The target is glucose 1-dehydrogenase from Lactobacillales, and the binder is a nanobody.

Target sequence: MGKLANKVAIVTGGASGIGKGIAELYAKEGAKVVVADYNLAGAQAVVQAIETNGGIATAFEVDVAVNAKMLALVHYAINTYGTIDILVNNAGIMDHNEPVAEIQTEKFEHIFAVNVYSVMYGMRAVVDYWLAEDKPGNIINVTSIGGLLTGVAGTTYTASKHAVTAMTKSTAFMYVNKGIRVNGIAPGGVATNIASTMTDLSDFGNSRIGQVAALNPRIGQPNEIATVAVFLASDDASFVTGTIIVADGGFTAGLL

Starting nanobody: QVQLVESGGGLVQAGGSLRLSCAASGADVTFADMTWFRQAPGKEREFVAAVNFGDGKTTYLPSVKGRFTISRDNAKNTVYLQMSSLKPEDTAVYYCGGELATVTFGGSSPYYWGQGTQVTVSS

This is the structural model for those sequences.
């Protein structure tokens, strides 16, 4: 039996990257996983890979920026698997390294809707359920080192991930006596392969961020975040709540 | 601008073969994985096959395993779907999708879709 045997988990942003790694490793550890993503076909591919390896998963198409859709996601998990034990809020989008003078209001609002409001919607939905049912629960929020310091993304993304850090700590504090654990993971740079350079980056922003990039000892893989997410979801982390675990290969060790 | 373009669709008799291609264009990009999916009229999109660009691992929908082969050509930034022993139930629009292998600091990598190519298998 794996570390998450018979647990029911939702992973948002589960079709790709870190979320895919978490979904796959959770299923390998015995969880029943709802792979939630805007990209339904990508979520279905993850489910098929999980099922091929003997795991249990389903795909759910969701725009995490929409409260009604996040509520539908939580109801789906409960209806499909009978409960929800673990919520992983991983869905998120980067900005294009824009400094504040280059921020477009509509893009700012969209990034906050995806990166911040979705986390609040998901946490509220599962906490409401756990309180009503008098059940324990576990939330893992994928933040970023950009949620603890600056220098890895633009102003909007950085602000959004600091908000998630704050909500993680606050929610852990508020519900510590209700059997609900809430933790974050702050990844450094992660890619599944040799990374491409993103296009449409702010020239000014990129020049600033590029000066910090030399401190990064290496780029990590999604599985190197997924193993931390397994630990936080497991009973091995029963005394761990309210913290943000940095997983960055030492990138920020001299700065935080 | 990154774009995925499918080609190779068409009309084929049952038992026949087709080779679909999905080529990426726009800038020098690397994908983490690529996926074929299909959508028949009135049905939901259905995963068909995926290949991981890092380790080459492939995954298939059970009903196509043994008949379809997904492969890649990293030098041409192209993925293929070799379809053989085609059945009328394989009739659909076939789409490719791919996750970029970008560095992120949390959150999801960008994902791109093609426009689709029609495959019609007559009995």
């Amino acid at each position: 039996m794996g570390k998450l045997a018979n647990k029911v988990a939702i992973v948002t942003g589960g079709a790709s990257g870190i979320g895919k790694g978490i979904a796959e490793l959770y299923a390998k550890e015995g969880a029943k996983v709802v792979v939630a993503d805007y990209n339904l076909a990508g979520a279905q591919a993850v489910v098929q890979a999980i099922e091929t390896n003997g795991g249990i998963a389903t795909a759910f198409e969701v725009d995490v920026a929409v409260n009604a859709k996040m509520l539908a996601l939580v109801h789906y998990a409960i209806n499909t698997y009978g409960t929800i034990d673990i919520l992983v809020n991983n869905a998120g989008i980067m900005d294009h390294n824009e400094p504040v003078a280059e921020i477009q209001t509509e893009k700012f609002e969209h990034i906050f809707a995806v990166n911040v409001y979705s986390v609040m919607y998901g946490m509220r939905a599962v906490v409401d359920y756990w309180l009503a049912e008098d059940k324990p629960g576990n939330i893992i929020n994928v933040t970023s080192i950009g949620g603890l310091l600056t220098g890895v993304a633009g102003t909007t993304y950085t602000a959004s991930k600091h908000a998630v850090t704050a909500m993680t700590k606050s929610t852990a504090f508020m519900y510590v006596n209700k059997g609900i654990r809430v933790n974050g993971i702050a990844p450094g740079g992660v890619a599944t392969n040799i990374a491409s350079t993103m296009t449409d980056l702010s020239d000014f922003g990129n020049s600033r961020i590029g000066q910090v990039a030399a401190l990064n000892p290496r780029i990590g893989q999604p599985n190197e975040i997924a193993t931390v997410a397994v630990f936080l979801a497991s009973d091995d982390a029963s005394f761990v709540t309210g913290t943000i675990i940095v997983a960055d290969g030492g990138f920020t060790a001299g700065l935080l | 601008q990154v774009q995925l373009v499918e080609s190779g669709g068409g009309l084929v008799q049952a038992g026949g073969s087709l080779r679909l291609s999905c080529a990426a264009s726009g800038a020098d990009v690397t994908f983490a994985d690529m996926t074929w999916f299909r959508q028949a009229p009135g049905k939901e999109r259905e995963f068909v096959a995926a290949v991981n660009f890092g380790d080459g691992k492939t995954t298939y929908l059970p009903s196509v395993k043994g008949r379809f082969t997904i492969s890649r050509d990293n030098a041409k930034n192209t993925v293929y779907l070799q379809m053989s022993s085609l059945k009328p139930e394989d009739t659909a629009v076939y789409y490719c999708g791919g996750e970029l292998a970008t560095v992120t600091f949390g959150g999801s990598s960008p994902y791109y879709w093609g426009q689709g190519t029609q495959v019609t298998v007559s009995s």

Everything I say about structure or binding comes from computer models of the two proteins together; none of it has been measured.

Our first swap is Phe105→Tyr, in the third CDR loop. The thing to know about Phe105→Tyr is that it is predicted to strengthen the interaction with the target. Phe105 lies among the target's Ile145, Val152, Gly188, Gly189 and Phe251, and its backbone hydrogen-bonds to Ser144 and Tyr157. Tyr105 keeps every one of those contacts, so the contacts alone don't explain the gain. The ring stays and a hydroxyl is added, and that polar group probably helps. Tyr105 goes into the parent.

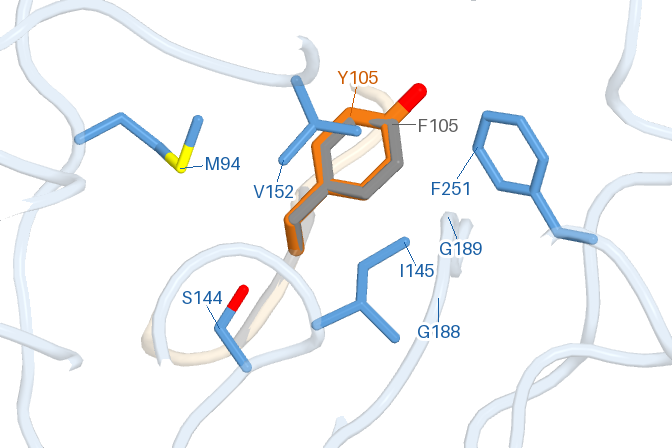
Phe105→Tyr in close-up, with the old side chain gray, the new one orange, and the target's Met94, Ser144, Ile145, Val152, Gly188, Gly189 and Phe251 blue. In every panel, a dashed line is a polar contact in that particular model; the text follows the consensus of the predictions, so the two can differ.

Next, further along the same loop, comes Tyr111→Ile. If the binder undergoes this swap, its complex with the target is predicted to form far less readily. In the parent, Tyr111 rests against the target's Asn39. With isoleucine, the model finds no placement we can trust, so there are no new contacts to read. Isoleucine has neither the aromatic ring nor the hydroxyl, and it is probably a poorer neighbor for a polar asparagine. The parent keeps Tyr111.

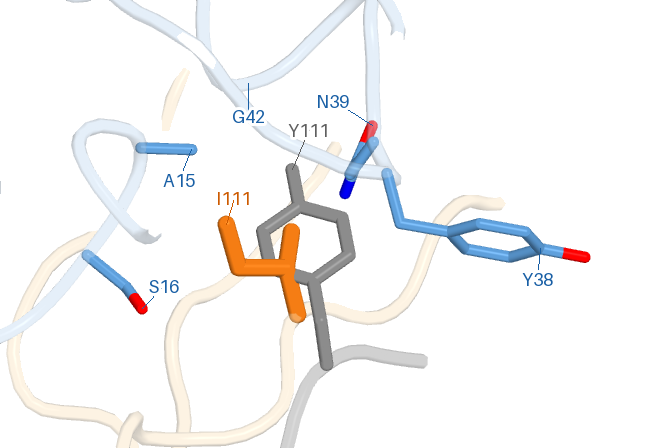
Tyr111→Ile, shown with the target's Ala15, Ser16, Tyr38, Asn39 and Gly42.

Now Thr104→Ile, one residue before our new tyrosine. The binder with Ile104 should, by prediction, bind the target far less avidly than the parent. The backbone pairing with the target's Val190 survives, and the new side chain even gains contact with Ile18 and Val190. But the neighborhood shifts. Thr30 and Phe31 lose backbone hydrogen bonds to Ser196 and Asn193, and Thr102 leaves Met198, while Ala32, Glu99 and Leu100 pick up Thr192. Perhaps the bulkier, greasier side chain fits only at its neighbors' expense. Thr104 stays.

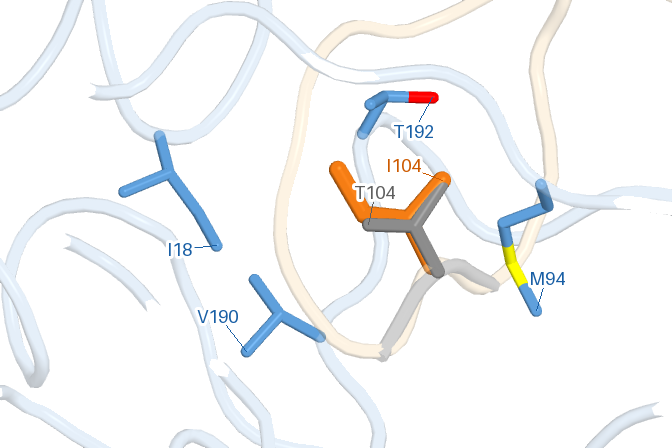
Thr104→Ile, shown with the target's Ile18, Met94, Val190 and Thr192.

The next step moves to the second CDR loop, with Phe53→Arg. The thing to know about Phe53→Arg is that it is predicted to weaken the interaction with the target severely. Phe53 only grazes the target's Asn193, so we might have thought this position forgiving. With arginine, though, the modeled complex has no dependable arrangement. The swap trades a nonpolar ring for a long, charged chain, and that change of character is a likely reason. We go on with Phe53.

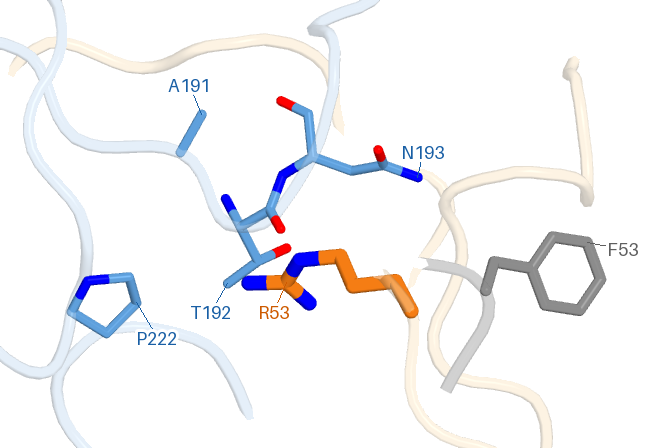
Phe53→Arg, with the variant laid onto the earlier design's pose beside the target's Ala191, Thr192, Asn193 and Pro222.

Back in the third loop, we try Ala101→Phe. If the binder undergoes this swap, its complex is predicted to form far less readily. Ala101 pairs backbone to backbone with the target's Ser196, and its own side chain is tiny. Once phenylalanine is there, the model can't place the binder with any certainty. Size is the obvious suspect: a large ring may not fit where a methyl group did. Ala101 remains.

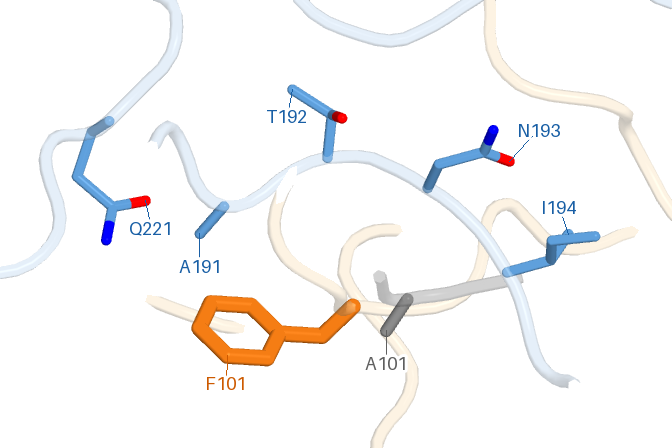
Ala101→Phe, shown with the target's Ala191, Thr192, Asn193, Ile194 and Gln221.

Now we return to the residue that gave us our first gain, with Tyr105→Arg. The binder with Arg105 should, by prediction, bind the target far less avidly than the parent. Tyr105 sits against Ile145, Val152, the two glycines and Phe251, mostly nonpolar company. Arginine brings a positive charge into it, which probably suits it badly, and no reliable pose comes out. Tyr105 holds its place.

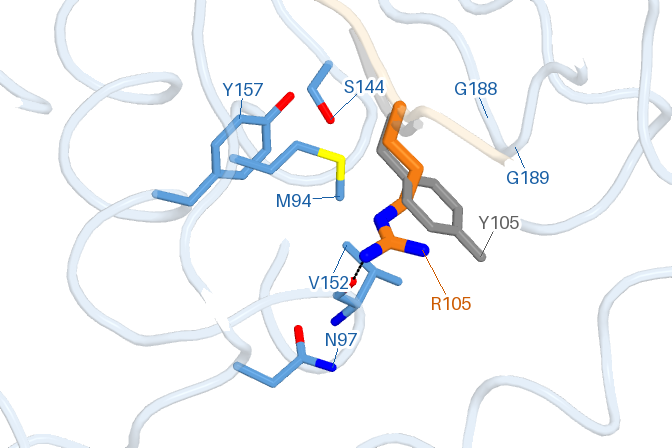
Tyr105→Arg, shown with the target's Met94, Asn97, Ser144, Val152, Tyr157, Gly188 and Gly189.

A second charged residue is next, Thr102→Lys. The thing to know about Thr102→Lys is that it is predicted to weaken the interaction with the target by a wide margin. This time we do get a pose, and it looks much like the old one. Residue 102 still lies against the target's Met198, and Tyr105 gains Met94, though Phe31 loses its backbone hydrogen bond to Asn193. Those changes hardly account for so large a drop. One possibility is that a charged side chain is costly beside a nonpolar methionine. Thr102 stays in the parent.

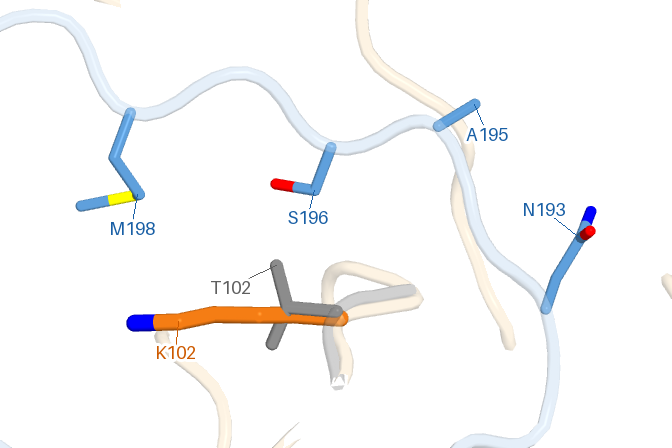
Thr102→Lys, shown with the target's Asn193, Ala195, Ser196 and Met198.

So charge at 105 fared badly; what about a plain hydrocarbon, Tyr105→Leu? If the binder undergoes this swap, its complex is predicted to form far less readily. Leucine is nonpolar, like much of the target surface around it, yet the model has no confidence in where the binder sits. What leucine lacks is the aromatic ring and the hydroxyl, and losing them is the likely trouble. We keep the tyrosine.

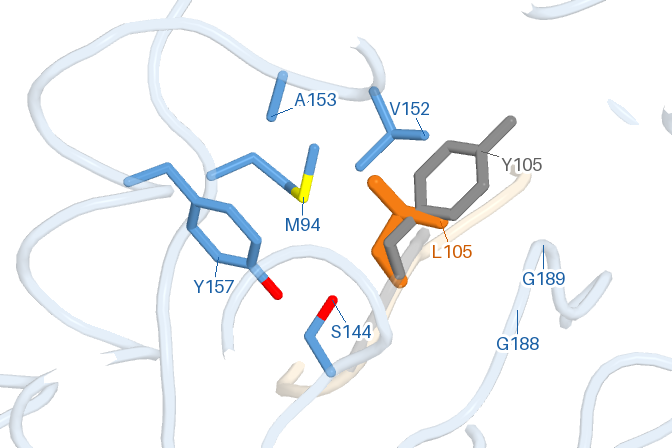
Tyr105→Leu, shown with the target's Met94, Ser144, Val152, Ala153, Tyr157, Gly188 and Gly189.

Leucine's branched cousin follows, Tyr105→Ile. The binder with Ile105 should, by prediction, bind the target far less avidly than the parent. Once more the pose is too uncertain to interpret. Moving the branch point along the side chain does nothing to replace the ring or the hydroxyl, so the same inference holds. Tyr105 stays.

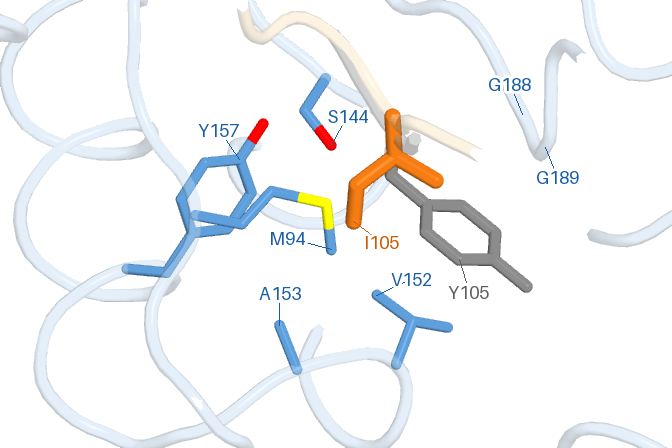
Tyr105→Ile, shown with the target's Met94, Ser144, Val152, Ala153, Tyr157, Gly188 and Gly189.

Let's move to the first CDR loop and a very small swap, Ala32→Gly. The thing to know about Ala32→Gly is that it is predicted to strengthen the interaction with the target. Both residues only skim the target's Thr192 and Asn193, and no other contact changes, so the contacts don't tell us why. All we remove is a methyl group, and perhaps the loop settles a little better without it. Gly32 joins Tyr105 in the parent.

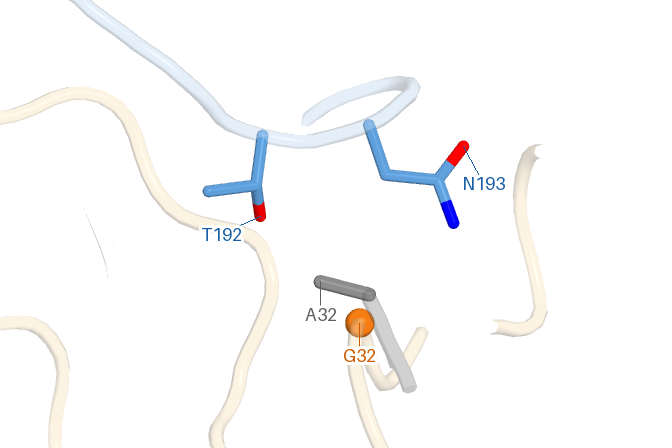
Ala32→Gly, shown with the target's Thr192 and Asn193.

From that parent, we try Ser108→Pro in the third loop. If the binder undergoes this swap, its complex is predicted to form less readily. Ser108 hydrogen-bonds to the backbone of the target's Gly92 twice over, through its own backbone and through its side chain. Proline touches Gly92 and Ile93 but makes neither bond. Thr30 and Thr102 gain some contacts, while Arg45 loses its salt bridge with Glu61 and Tyr111 leaves Asn39. Proline has no hydroxyl to offer, so the lost hydrogen bonding is a reasonable explanation. Ser108 is retained.

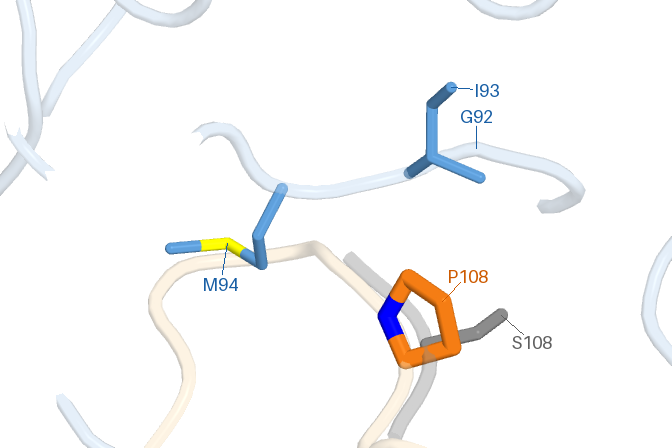
Ser108→Pro, shown with the target's Gly92, Ile93 and Met94.

A conservative swap now, Val29→Ile in the first loop. The binder with Ile29 should, by prediction, bind the target less avidly than the parent. Valine and isoleucine alike just brush the target's Ser196. The one listed change is at a distance, where Arg45 of the binder loses its salt bridge with the target's Glu61. That loss may contribute, but the link to one extra carbon at position 29 is unclear. Val29 stays.

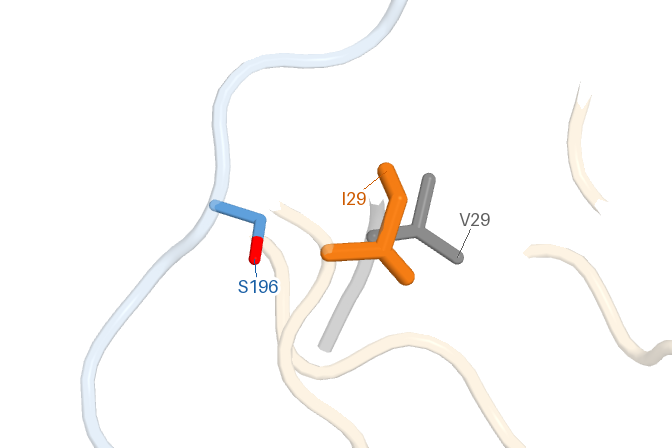
Val29→Ile, shown with the target's Ser196.

We have one more ring to test at 105, with Tyr105→His. The thing to know about Tyr105→His is that it is predicted to weaken the interaction with the target greatly. Histidine is aromatic, but its ring is smaller and more polar than tyrosine's, and again no trustworthy pose emerges. Being aromatic is evidently not enough here. The parent is unchanged.

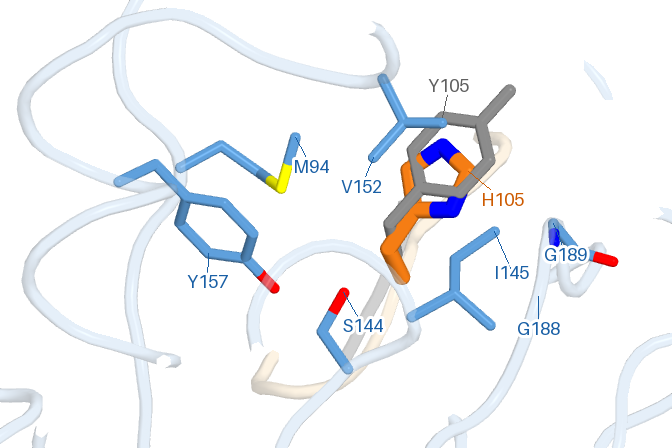
Tyr105→His, shown with the target's Met94, Ser144, Ile145, Val152, Tyr157, Gly188 and Gly189.

In the second loop we try Gly54→His. If the binder undergoes this swap, its complex is predicted to form less readily. Gly54 barely meets the target's Asn193; His54 barely meets Thr192 and Gln221 instead. Meanwhile the Arg45 salt bridge with Glu61 disappears and Thr59 leaves Ala49. The larger side chain gains little of its own, and may disturb contacts nearby. Gly54 is kept.

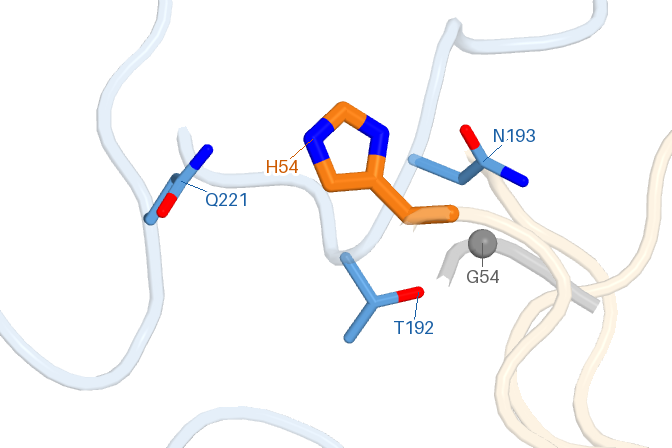
Gly54→His, shown with the target's Thr192, Asn193 and Gln221.

This step repeats an earlier swap, Tyr105→Leu, now with Gly32 in the background. The binder with Leu105 should, by prediction, bind the target far less avidly than the parent. The pose is as unreliable as before, so Gly32 doesn't rescue leucine. The missing ring and hydroxyl remain the likeliest reason. Tyr105 stays where it is.

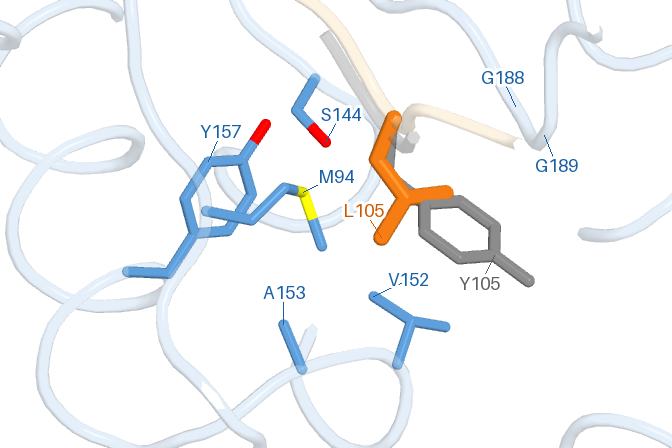
Tyr105→Leu in the Gly32 background, shown with the target's Met94, Ser144, Val152, Ala153, Tyr157, Gly188 and Gly189.

Here we run our first swap backwards, Tyr105→Phe. The thing to know about Tyr105→Phe is that it is predicted to weaken the interaction with the target sharply. Phe105 keeps all of the tyrosine's listed contacts. Around it, Thr30 and Phe31 lose backbone hydrogen bonds to Ser196 and Asn193, and Ala101 gains one to Ser196. The side chains differ only by the hydroxyl, so it seems to matter, though no listed contact shows how. Tyrosine stays.

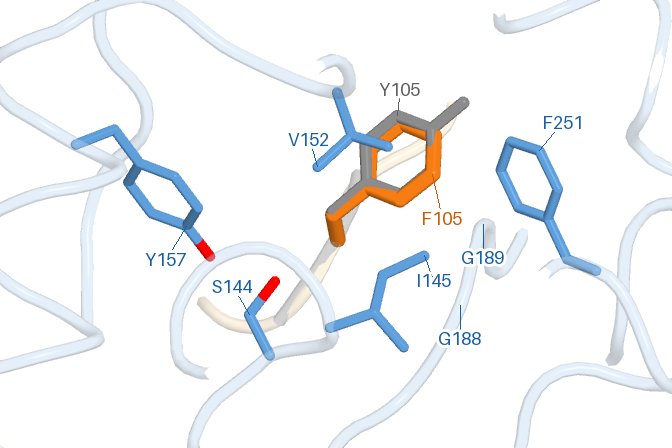
Tyr105→Phe, shown with the target's Ser144, Ile145, Val152, Tyr157, Gly188, Gly189 and Phe251.

Next is Thr35→Ile, at the end of the first loop. If the binder undergoes this swap, its complex is predicted to form far more readily. Thr35 scarcely reaches the target's Ala41, whereas Ile35 rests firmly against it, and Thr30 gains contact with Asn193. A larger, nonpolar side chain beside an alanine is a sensible match, and probably part of the gain. Ile35 enters the parent.

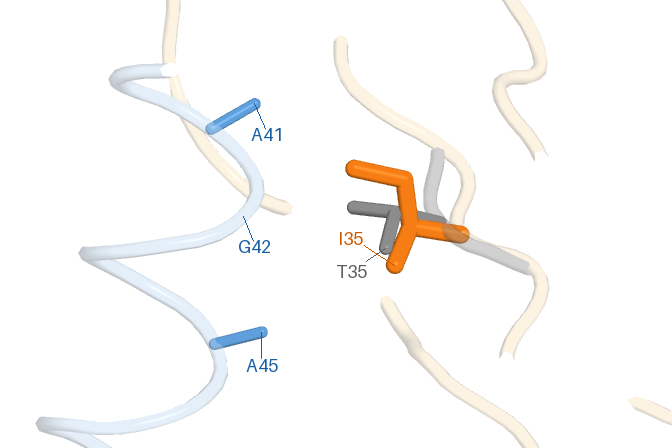
Thr35→Ile, shown with the target's Ala41, Gly42 and Ala45.

That is the last step, and this parent is the best design overall. It carries Phe105→Tyr, Ala32→Gly and Thr35→Ile, and it is predicted to bind far better than the nanobody we started with.

Final nanobody: QVQLVESGGGLVQAGGSLRLSCAASGADVTFGDMIWFRQAPGKEREFVAAVNFGDGKTTYLPSVKGRFTISRDNAKNTVYLQMSSLKPEDTAVYYCGGELATVTYGGSSPYYWGQGTQVTVSS

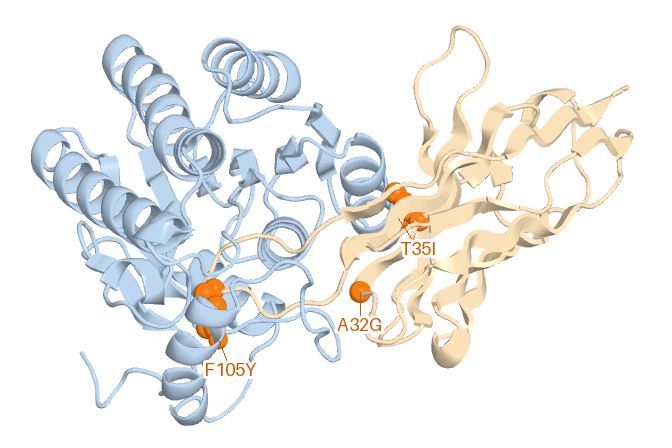
The whole final complex, with the target pale blue, the binder pale orange, and the side chains that differ from the start as orange spheres.

So what does this target want from a binder? The predictions favor tyrosine at 105 above all. Its surroundings are largely nonpolar, yet phenylalanine, leucine, isoleucine, histidine and arginine all fall well short, so ring and hydroxyl seem to be needed together. At 35 they favor a nonpolar side chain that reaches the target's Ala41, and at 32 glycine over alanine, for reasons we can't see.

Elsewhere in the third loop, they favor keeping Ala101 small, Thr102 uncharged, Thr104 in preference to isoleucine, Ser108 for its hydrogen bonds to Gly92, and Tyr111 against Asn39. Each of those rests on a single substitution, so treat them as leads. The same caution covers Val29, Phe53 and Gly54, which touch the target only lightly and still did worse when changed.

Two charge pairs are worth preserving, Asp33 with the target's Lys20 and Arg45 with its Glu61. Neither was tested directly, but the second was missing in three of the weaker variants. What the predictions advise against is bulk at 101, a positive charge at 53, 102 or 105, and proline at 108.